A tyrosine set in a glycine-rich loop was the most distinctive residue of the site examined here, on an HD domain-containing protein from Xanthomonadaceae. The binder was a nanobody, numbered sequentially along its chain and not by an antibody scheme. Every structure and binding effect described was computed, and however plausible, none was measured.

The target sequence was: MSLVLPAASAAVPSADDAALGVLAAALDQRDPGTGAHCDRVGQLAALVGTHCDLDRRALGDLALAARFHDVGKIGIPDDVLLASRALGAEDWDVMRTHVVRGERLFLATAREDAGRVARLIRHHHEAVDGSGYPDGLRGAQIPLECRVLSLVDAFDAMTSQRPYRAPMPVRDAMRRLGDAVGHQLDADVFAVFERLLPRVQALLA

The starting nanobody was: EVQLVESGGGLVQAGGSLRLSCVASGITIGNRRQAWYRQPPGNERDWVATIWGSGTRYADSVKGRFTVSRDNAKNTLYLQMNSLEPEDTATYYCWDRDDLIWGQGTLVTVSS

Backbone model:
């Protein structure tokens, strides 16, 4: 009598994986192109995070945070998210809550890693000089995963194809990232990214 | 091409007020994250204030004295500086957080 089940058939997700799949699909419907952006950011984050000595668990947390850093936009009303003109003060207060909304959404998955990943989602708009949000964390108060994510997200936003905007040349993007060091971006993470640039370009070719 | 041009700097006596402007071109500022920084002589740039829509944050050293705002119709970011002190003497820069670009700066000198 065998107690061993047959080899799993292809790609039946667990309940935990299914929840993430639903969140990813919902976000992509709200903001088309988000999937490709998050895939590129995830690849860059894995490369840079490895060279910032993040351990295997932290790299896993970073990968999920990269996929879901903007998931809180699901909860932003259409008249705020999609109607950028004529936004009032209260509309912008609502928009910046996407990090807290994303934190709540990821916590609601009840995954083993939910707390760690939700924290990264919450803080992915912090700036190393304390000028960011929601908490105004400074320097090392910001999780290293967030400091990696912030840099690679900014790089992808400048260098990838966007509606109504040509991609910025890599040299120009690197200069702008360098100008943000010590203010928005972590200096050590930038040094790693700069050293890895040939591999970054090969990865995205 | 994105450009940010600051203006409105000058010499002002302690206790006085000044309003700085930062005119943007090549972008529409209404939904962007922008900030003011200042660089005192011989020092690094220090964060002053951030705005995204109507949401704002201020450095402790300027809270209650400075107000950041913007006029989307004029594509212009403002910094209203009241109760100026000699320690506020600096070159003031606007910063676009989304495109990571600095303006060229405008000098403010506060005399005692």
């Amino acid at each position: 009598m065998s107690l061993v089940l047959p080899a799993a058939s292809a790609a039946v997700p667990s309940a935990d994986d299914a929840a993430l799949g639903v969140l990813a699909a919902a976000l992509d419907q709200r903001d088309p192109g988000t999937g490709a952006h998050c895939d590129r950011v995830g690849q860059l984050a894995a490369l840079v995070g490895t060279h910032c000595d993040l351990d295997r668990r932290a790299l896993g947390d970073l990968a999920l945070a990269a996929r879901f850093h903007d998931v809180g936009k699901i909860g932003i009303p259409d008249d705020v998210l999609l109607a950028s003109r004529a936004l009032g003060a209260e509309d912008w207060d609502v928009m910046r809550t996407h990090v807290v909304r994303g934190e709540r959404l990821f916590l609601a998955t009840a995954r083993e890693d939910a707390g760690r990943v939700a924290r990264l989602i919450r803080h992915h708009h912090e700036a190393v000089d304390g000028s960011g949000y929601p908490d105004g964390l400074r320097g090392a108060q910001i999780p290293l995963e967030c400091r990696v994510l912030s840099l690679v997200d900014a790089f992808d936003a400048m260098t990838s194809q966007r509606p109504y905007r040509a991609p910025m040349p890599v040299r120009d993007a690197m200069r702008r990232l360098g100008d943000a060091v010590g203010h928005q971006l972590d200096a050590d993470v930038f040094a790693v990214f700069e050293r890895l640039l040939p591999r970054v370009q090969a990865l995205l070719a | 091409e994105v450009q940010l041009v600051e203006s409105g700097g000058g010499l002002v006596q302690a206790g006085g007020s000044l309003r700085l402007s930062c005119v943007a071109s090549g972008i529409t500022i209404g939904n962007r994250r922008q900030a003011w920084y200042r660089q005192p002589p011989g020092n690094e740039r220090d964060w002053v204030a951030t705005i995204w829509g109507s949401g704002t944050r201020y450095a402790d050293s300027v809270k209650g004295r400075f107000t950041v705002s913007r006029d989307n119709a004029k594509n212009t970011l403002y910094l209203q500086m009241n109760s100026l002190e000699p320690e506020d003497t600096a070159t003031y820069y606007c910063w676009d957080r989304d495109d990571l670009i600095w303006g060229q700066g405008t000098l403010v000198t506060v005399s005692s």

At the outset, the target's Tyr133 lay against the binder's Arg33 in CDR1 and Trp52 in CDR2. CDR3 reached a second area, where Leu100 met the target's Met158, Arg176, Leu177 and Ala180. Each variant was made from, and compared with, the best design so far, called the parent.

G53Q+R57I+L100W was a poorer predicted binder than the starting design, which remained the parent. The variant could not be placed reliably on the target, so its contacts were unknown. Isoleucine could not have made the side-chain hydrogen bond from the binder's Arg57 to the backbone of target Gly132, and tryptophan may have been too bulky for the space around Leu100, but neither substitution was tested alone.

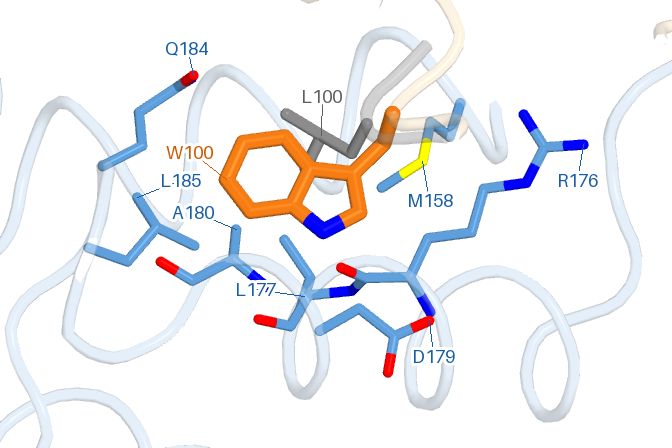
L100W overlaid on the earlier design's pose near target Met158, Arg176, Leu177 and Ala180, with the old side chain gray, the new one orange and target residues blue. In every panel, a dashed line is a polar contact in that particular model; the text counts only contacts that most of the models share.

With G55P, predicted affinity was higher, and this variant became the parent. The glycine in CDR2 had only grazed target Asp93, whereas proline rested against target Arg96. The binder's Trp52 gained a backbone hydrogen bond to that arginine, although Arg33 lost its hold on target Tyr133. Proline restricts the backbone and adds nonpolar surface, and either property may have helped seat the loop.

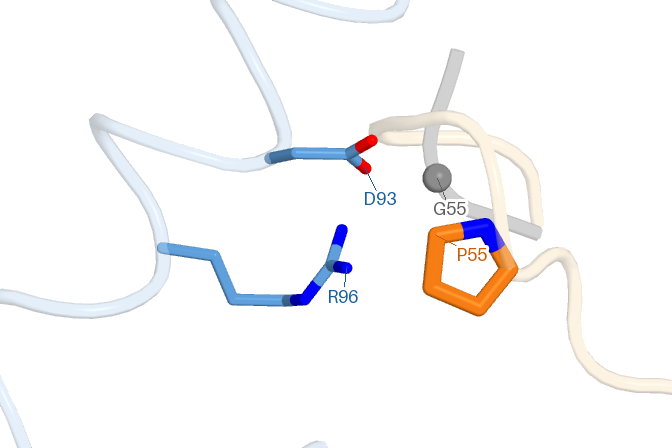
G55P beside target Asp93 and Arg96.

W52A+S54Y+R97V was predicted to bind much more weakly and was discarded. In the parent, Trp52 had covered target Arg96, Gly132 and Tyr133, Ser54 had hydrogen-bonded to target Asp93, and Arg97 had engaged target Ser131 and Gln184. No dependable model of the new complex emerged. Stripping a large ring from CDR2 while shortening a CDR3 contact plausibly removed too much of the interface at once.

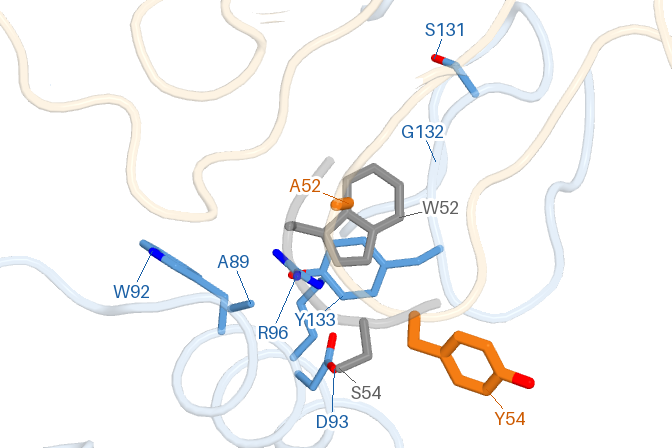
W52A+S54Y near target Asp93, Arg96, Gly132 and Tyr133.

Computed binding went up with W52Y+S54G+D99E, and all three substitutions were carried forward. Tyrosine kept an aromatic ring against target Tyr133, while glycine gave up the hydrogen bonds to target Asp93. In CDR3, Asp99 had formed a salt bridge with target Arg165, and the longer glutamate bridged to Arg176 as well. That extra reach offered a reasonable explanation, although its share of the gain was not isolated.

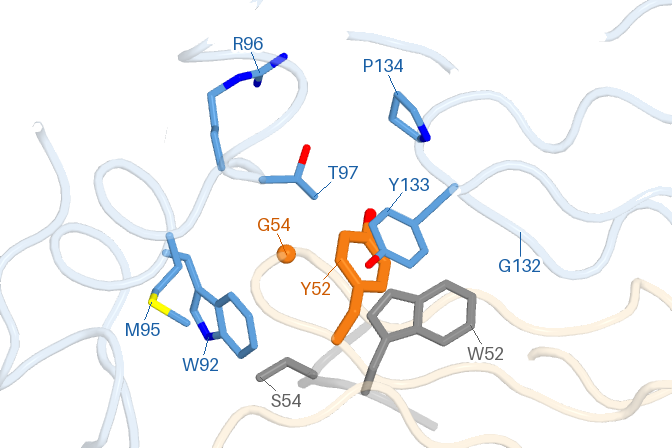
W52Y+S54G near target Trp92, Met95, Arg96 and Tyr133.

R33Q+R97F+L100M was a better predicted binder and replaced the parent. Gln33 stayed against target Tyr133 without the arginine's hydrogen bonds. Phe97 lost a bond to the backbone of target His125 but lay across Ser131 and Gln184, keeping the main-chain bond to the latter. Leu100 had by then been touching target Arg176, Leu177 and Ala180, and methionine extended this to Ala154, Met158, Gln184 and Leu185. Its flexible, unbranched chain appeared to fill this largely nonpolar pocket more completely.

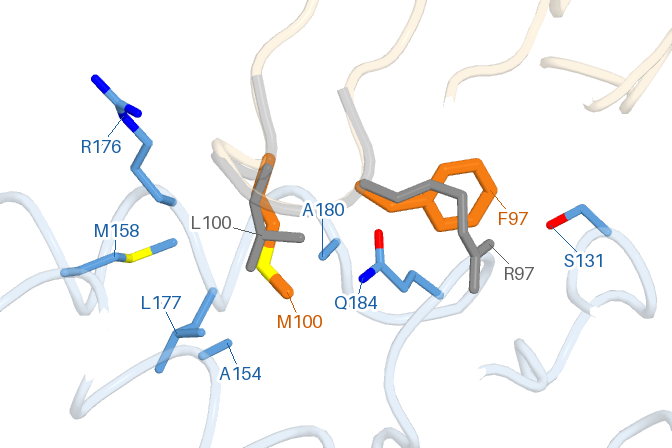
L100M+R97F among target Ser131, Ala154, Met158, Leu177 and Gln184.

R57K lowered predicted affinity sharply and was not kept. Like arginine, lysine hydrogen-bonded to the backbone of target Gly130 and Gly132. Nearby, the binder's Thr50 lost its bond to the backbone of target Ser131, while Tyr52 gained others. These contacts did not account for so large a loss. Arginine's flat guanidinium group may have matched the loop's carbonyls better than an amine could, and positive charge alone was evidently insufficient.

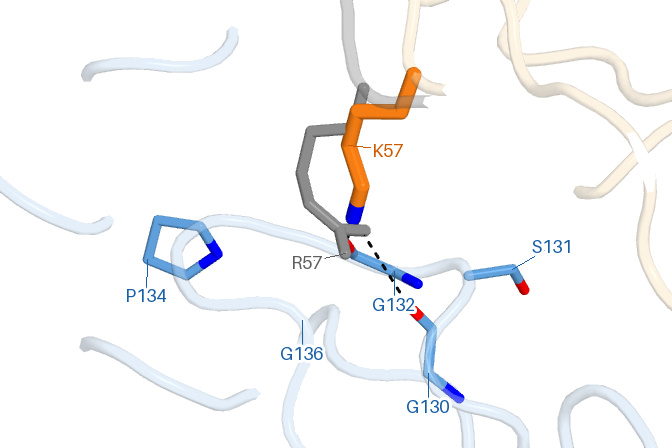
R57K beside target Gly130, Ser131 and Gly132.

For Q33H+G54M+R57Y, computed binding went down steeply, leaving the parent in place. His33 still touched target Tyr133, and Met54 reached target Gly88 and Ala89. Tyr57, however, made no lasting contact, so the bonds to the target's glycine-rich loop disappeared. Given the result with lysine, removal of Arg57 was the likeliest cause.

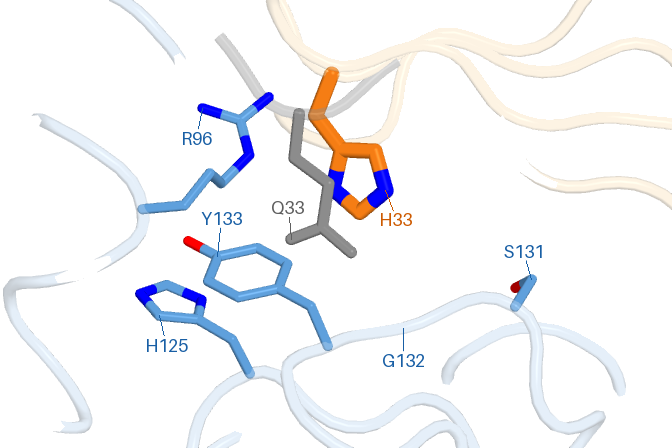
Q33H near target His125 and Tyr133.

T50W+Y52F+F97G gave a far poorer predicted binder and was set aside. Trp50 lay against target Ser131 and hydrogen-bonded to it, replacing the threonine's bond to its backbone, and Phe52 kept the contact with target Tyr133. Gly97 retained the main-chain bond to target Gln184 but had no side chain to cover it or Ser131. The binder's Tyr37 also lost a bond to Ser131, suggesting that the fit around this serine had been disturbed from several sides.

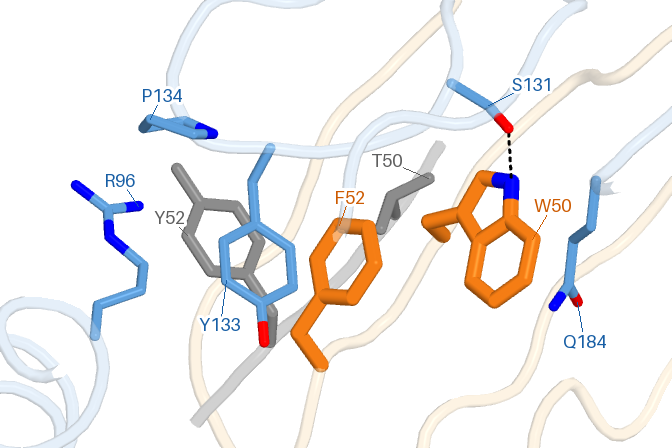
Y52F+T50W near target Ser131 and Tyr133.

Q33R left predicted affinity about the same, and the parent kept its glutamine. The restored arginine touched target Tyr133 and also hydrogen-bonded to His125, a reminder that an added bond need not repay the cost of taking polar groups out of water. This result suggested that the earlier gain from R33Q+R97F+L100M had come mainly from CDR3.

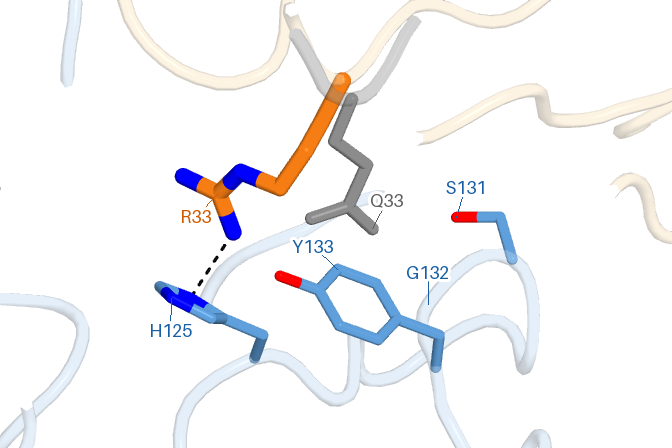
Q33R beside target His125 and Tyr133.

The variant N31G+Y52S+F97L was predicted to bind far more weakly and was dropped. Gly31 exchanged the asparagine's contacts with target Trp92 and Met95 for a backbone bond to Arg96. Ser52 no longer reached target Tyr133, and Leu97 held target Gln184 but not Ser131. Both aromatic rings had thus been withdrawn from the glycine-rich loop, which probably contributed to the loss.

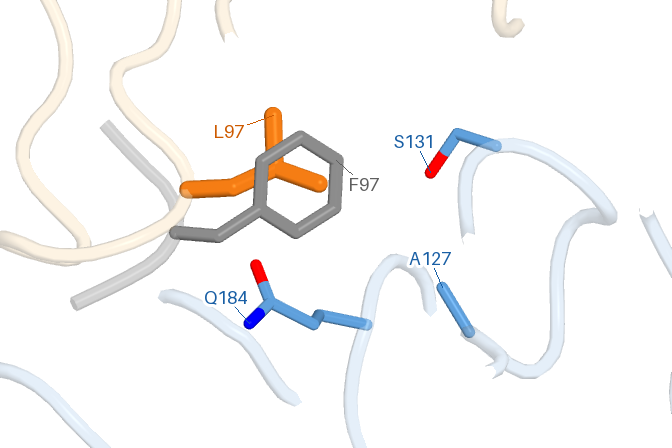
F97L near target Ala127, Ser131 and Gln184.

Predicted affinity was also much lower for Y52V+R57K+M100L, so the parent stood. Val52 still met target Tyr133, and Lys57 kept the backbone bonds to target Gly130 and Gly132. Leu100 contacted only target Arg176, Leu177 and Ala180, giving up the wider reach of methionine. Because R57K had been very costly by itself, the effects of the other two substitutions could not be judged.

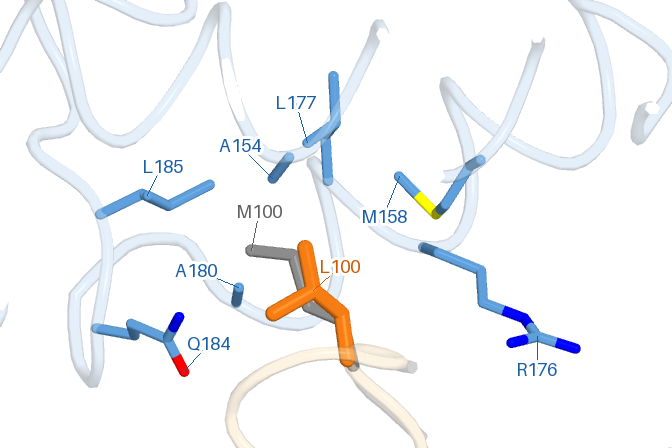
M100L among target Ala154, Met158, Arg176, Leu177 and Leu185.

G54F+P55Y+F97A made no clear difference to computed binding and was not adopted. Phe54 merely brushed target Asp93. In place of the proline's contact with target Arg96, Tyr55 spread over Asp93, Val94 and Tyr133 and hydrogen-bonded to the backbone of Pro134. Ala97 kept only the main-chain bond to target Gln184. The broader CDR2 contact may have offset the missing CDR3 ring, and in this setting at least, Phe97 was dispensable.

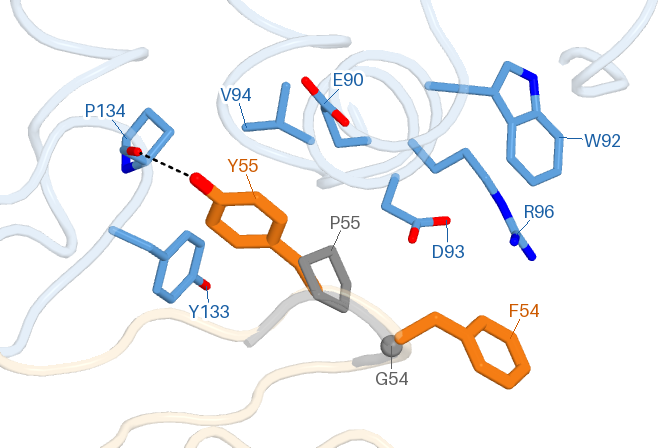
P55Y+G54F near target Asp93, Val94, Tyr133 and Pro134.

With R57Q, computed binding went down, and arginine was retained. The shorter, neutral glutamine skimmed the target loop without bonding to Gly130 or Gly132. Yet the loss was smaller than with lysine, which had kept those bonds, so hydrogen bonding alone could not explain the preference at this position.

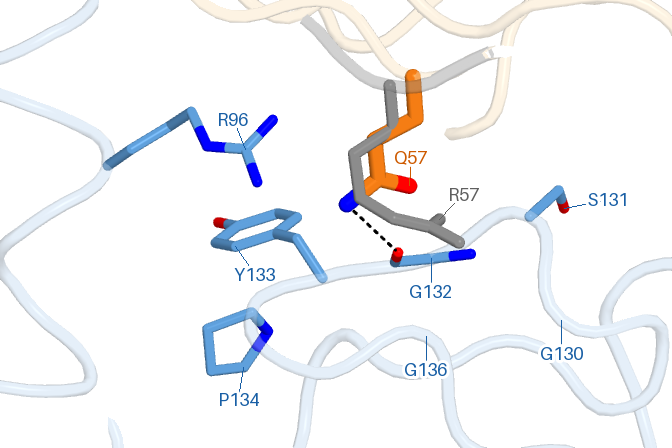
R57Q near target Gly130, Ser131, Gly132 and Pro134.

N31Y+Q33L+G54V was a much poorer predicted binder and went no further. Tyr31 lay against target Gly88, Ala89 and Trp92, and Leu33 remained on target Tyr133. Val54 touched target Glu90 and made a backbone bond to Asp93. Across the interface, the binder's Met100 lost contact with target Ala154. The added bulk may have altered how the nanobody sat, but the contacts gave no clear reason for the size of the drop.

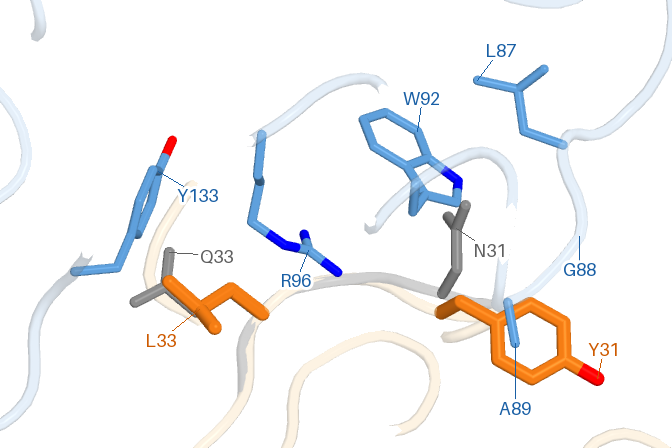
N31Y+Q33L near target Gly88, Ala89, Trp92 and Tyr133, with the old binder overlaid on the new pose.

R57Q+F97Y+D98Y reduced predicted affinity greatly, and the parent was again unchanged. Gln57 once more failed to bond to the target loop. Tyr97 kept the phenylalanine's contacts and added hydrogen bonds to target Ser131, while the binder's Thr50 lost its own bond there. Tyr98 reached target Trp92, which the aspartate had not. The outcome was worse than for R57Q alone, implying a further cost from one or both tyrosines despite their new contacts.

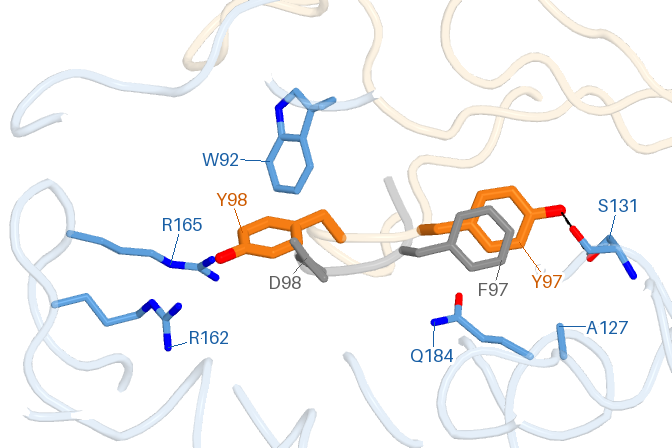
F97Y+D98Y near target Trp92, Ser131 and Gln184.

P55W+W95S+I101W was predicted to bind much more weakly and was rejected. Trp55 added target Tyr133 to the proline's contact with Arg96, and Trp101 added target Met168 to the isoleucine's contact with Arg176. Ser95, by contrast, lost the tryptophan's contact with target Ala180 and its hydrogen bond to Gln184. The salt bridge from the binder's Glu99 to target Arg176 also disappeared. The new rings seemed unable to compensate for a weakened CDR3 interface.

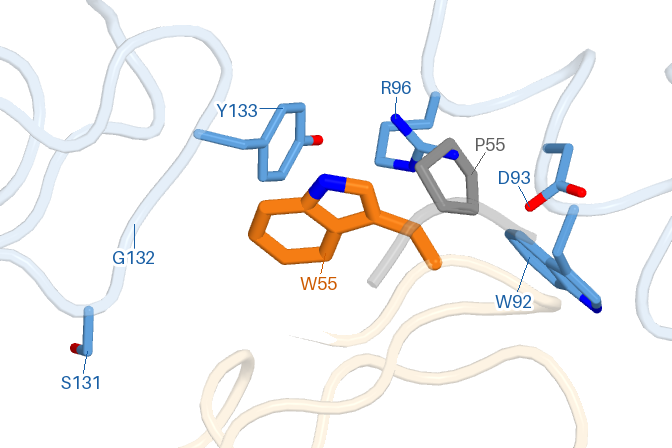
P55W near target Arg96 and Tyr133.

Predicted affinity was higher for N31D+R32E+P55A, which became the parent. Asp31 gave up the asparagine's contacts with target Trp92 and Met95, and position 32 made no persistent contact before or after. Ala55 settled against target Asp93 and Val94 instead of Arg96. The gain might have reflected this new seating or the more negative charge of CDR1, but the contacts did not decide between them.

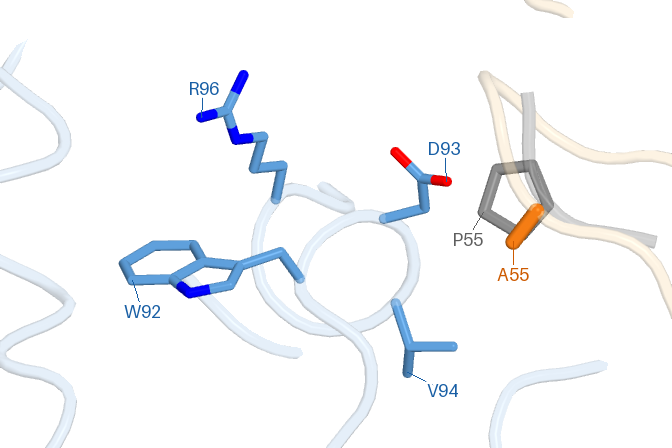
P55A near target Asp93, Val94 and Arg96.

F97Q sent computed binding down sharply, so phenylalanine stayed. Glutamine still touched target Gln184 but lost the backbone bond to it and the contact with Ser131. The nanobody also moved on the target, separating its Gln33 from target Tyr133 and breaking the bond from its Thr50 to target Ser131. A flexible polar chain apparently could not hold the arrangement that the ring had supported here.

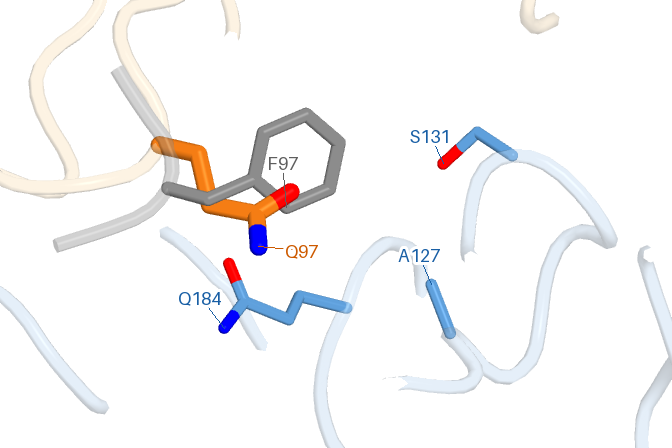
F97Q near target Ala127, Ser131 and Gln184.

The best design overall was therefore the parent produced by N31D+R32E+P55A. Relative to the start it carried N31D+R32E+R33Q+W52Y+S54G+G55A+R97F+D99E+L100M, and it was a far better predicted binder, with a confidently modelled interface.

Its sequence was: EVQLVESGGGLVQAGGSLRLSCVASGITIGDEQQAWYRQPPGNERDWVATIYGGATRYADSVKGRFTVSRDNAKNTLYLQMNSLEPEDTATYYCWDFDEMIWGQGTLVTVSS

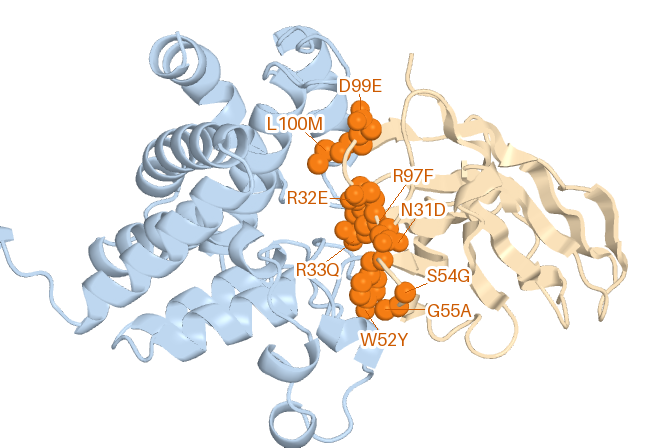
The final complex, with the target pale blue, the binder pale orange and side chains that differ from the start shown as orange spheres.

Taken together, the predictions favored a binder that held both the target's glycine-rich loop and the helical pocket nearby. At the loop, they favored arginine at binder position 57, facing the backbone of target Gly130 and Gly132, and phenylalanine at 97, lying across target Ser131 and Gln184. These had the clearest support from single substitutions. The favored designs also kept an aromatic ring at binder position 52 against target Tyr133, with the binder's Tyr37 and Thr50 hydrogen-bonded to the loop. Position 33 accepted glutamine or arginine, and at 55 proline improved on glycine before giving way to alanine.

At the pocket, the predictions favored methionine at binder position 100, reaching target Ala154, Met158, Leu177 and Leu185, and glutamate at 99, pairing with target Arg165 and Arg176. Tryptophan at 95 covered target Ala180 and bonded to Gln184. These preferences, like the acidic pair in CDR1, rested on combined substitutions and were less certain. The changes to avoid, by these predictions, were replacing Arg57, even with lysine, putting glutamine at 97, and shrinking the rings at 52 or 95. Added bulk and extra hydrogen bonds were not in themselves enough to raise predicted affinity.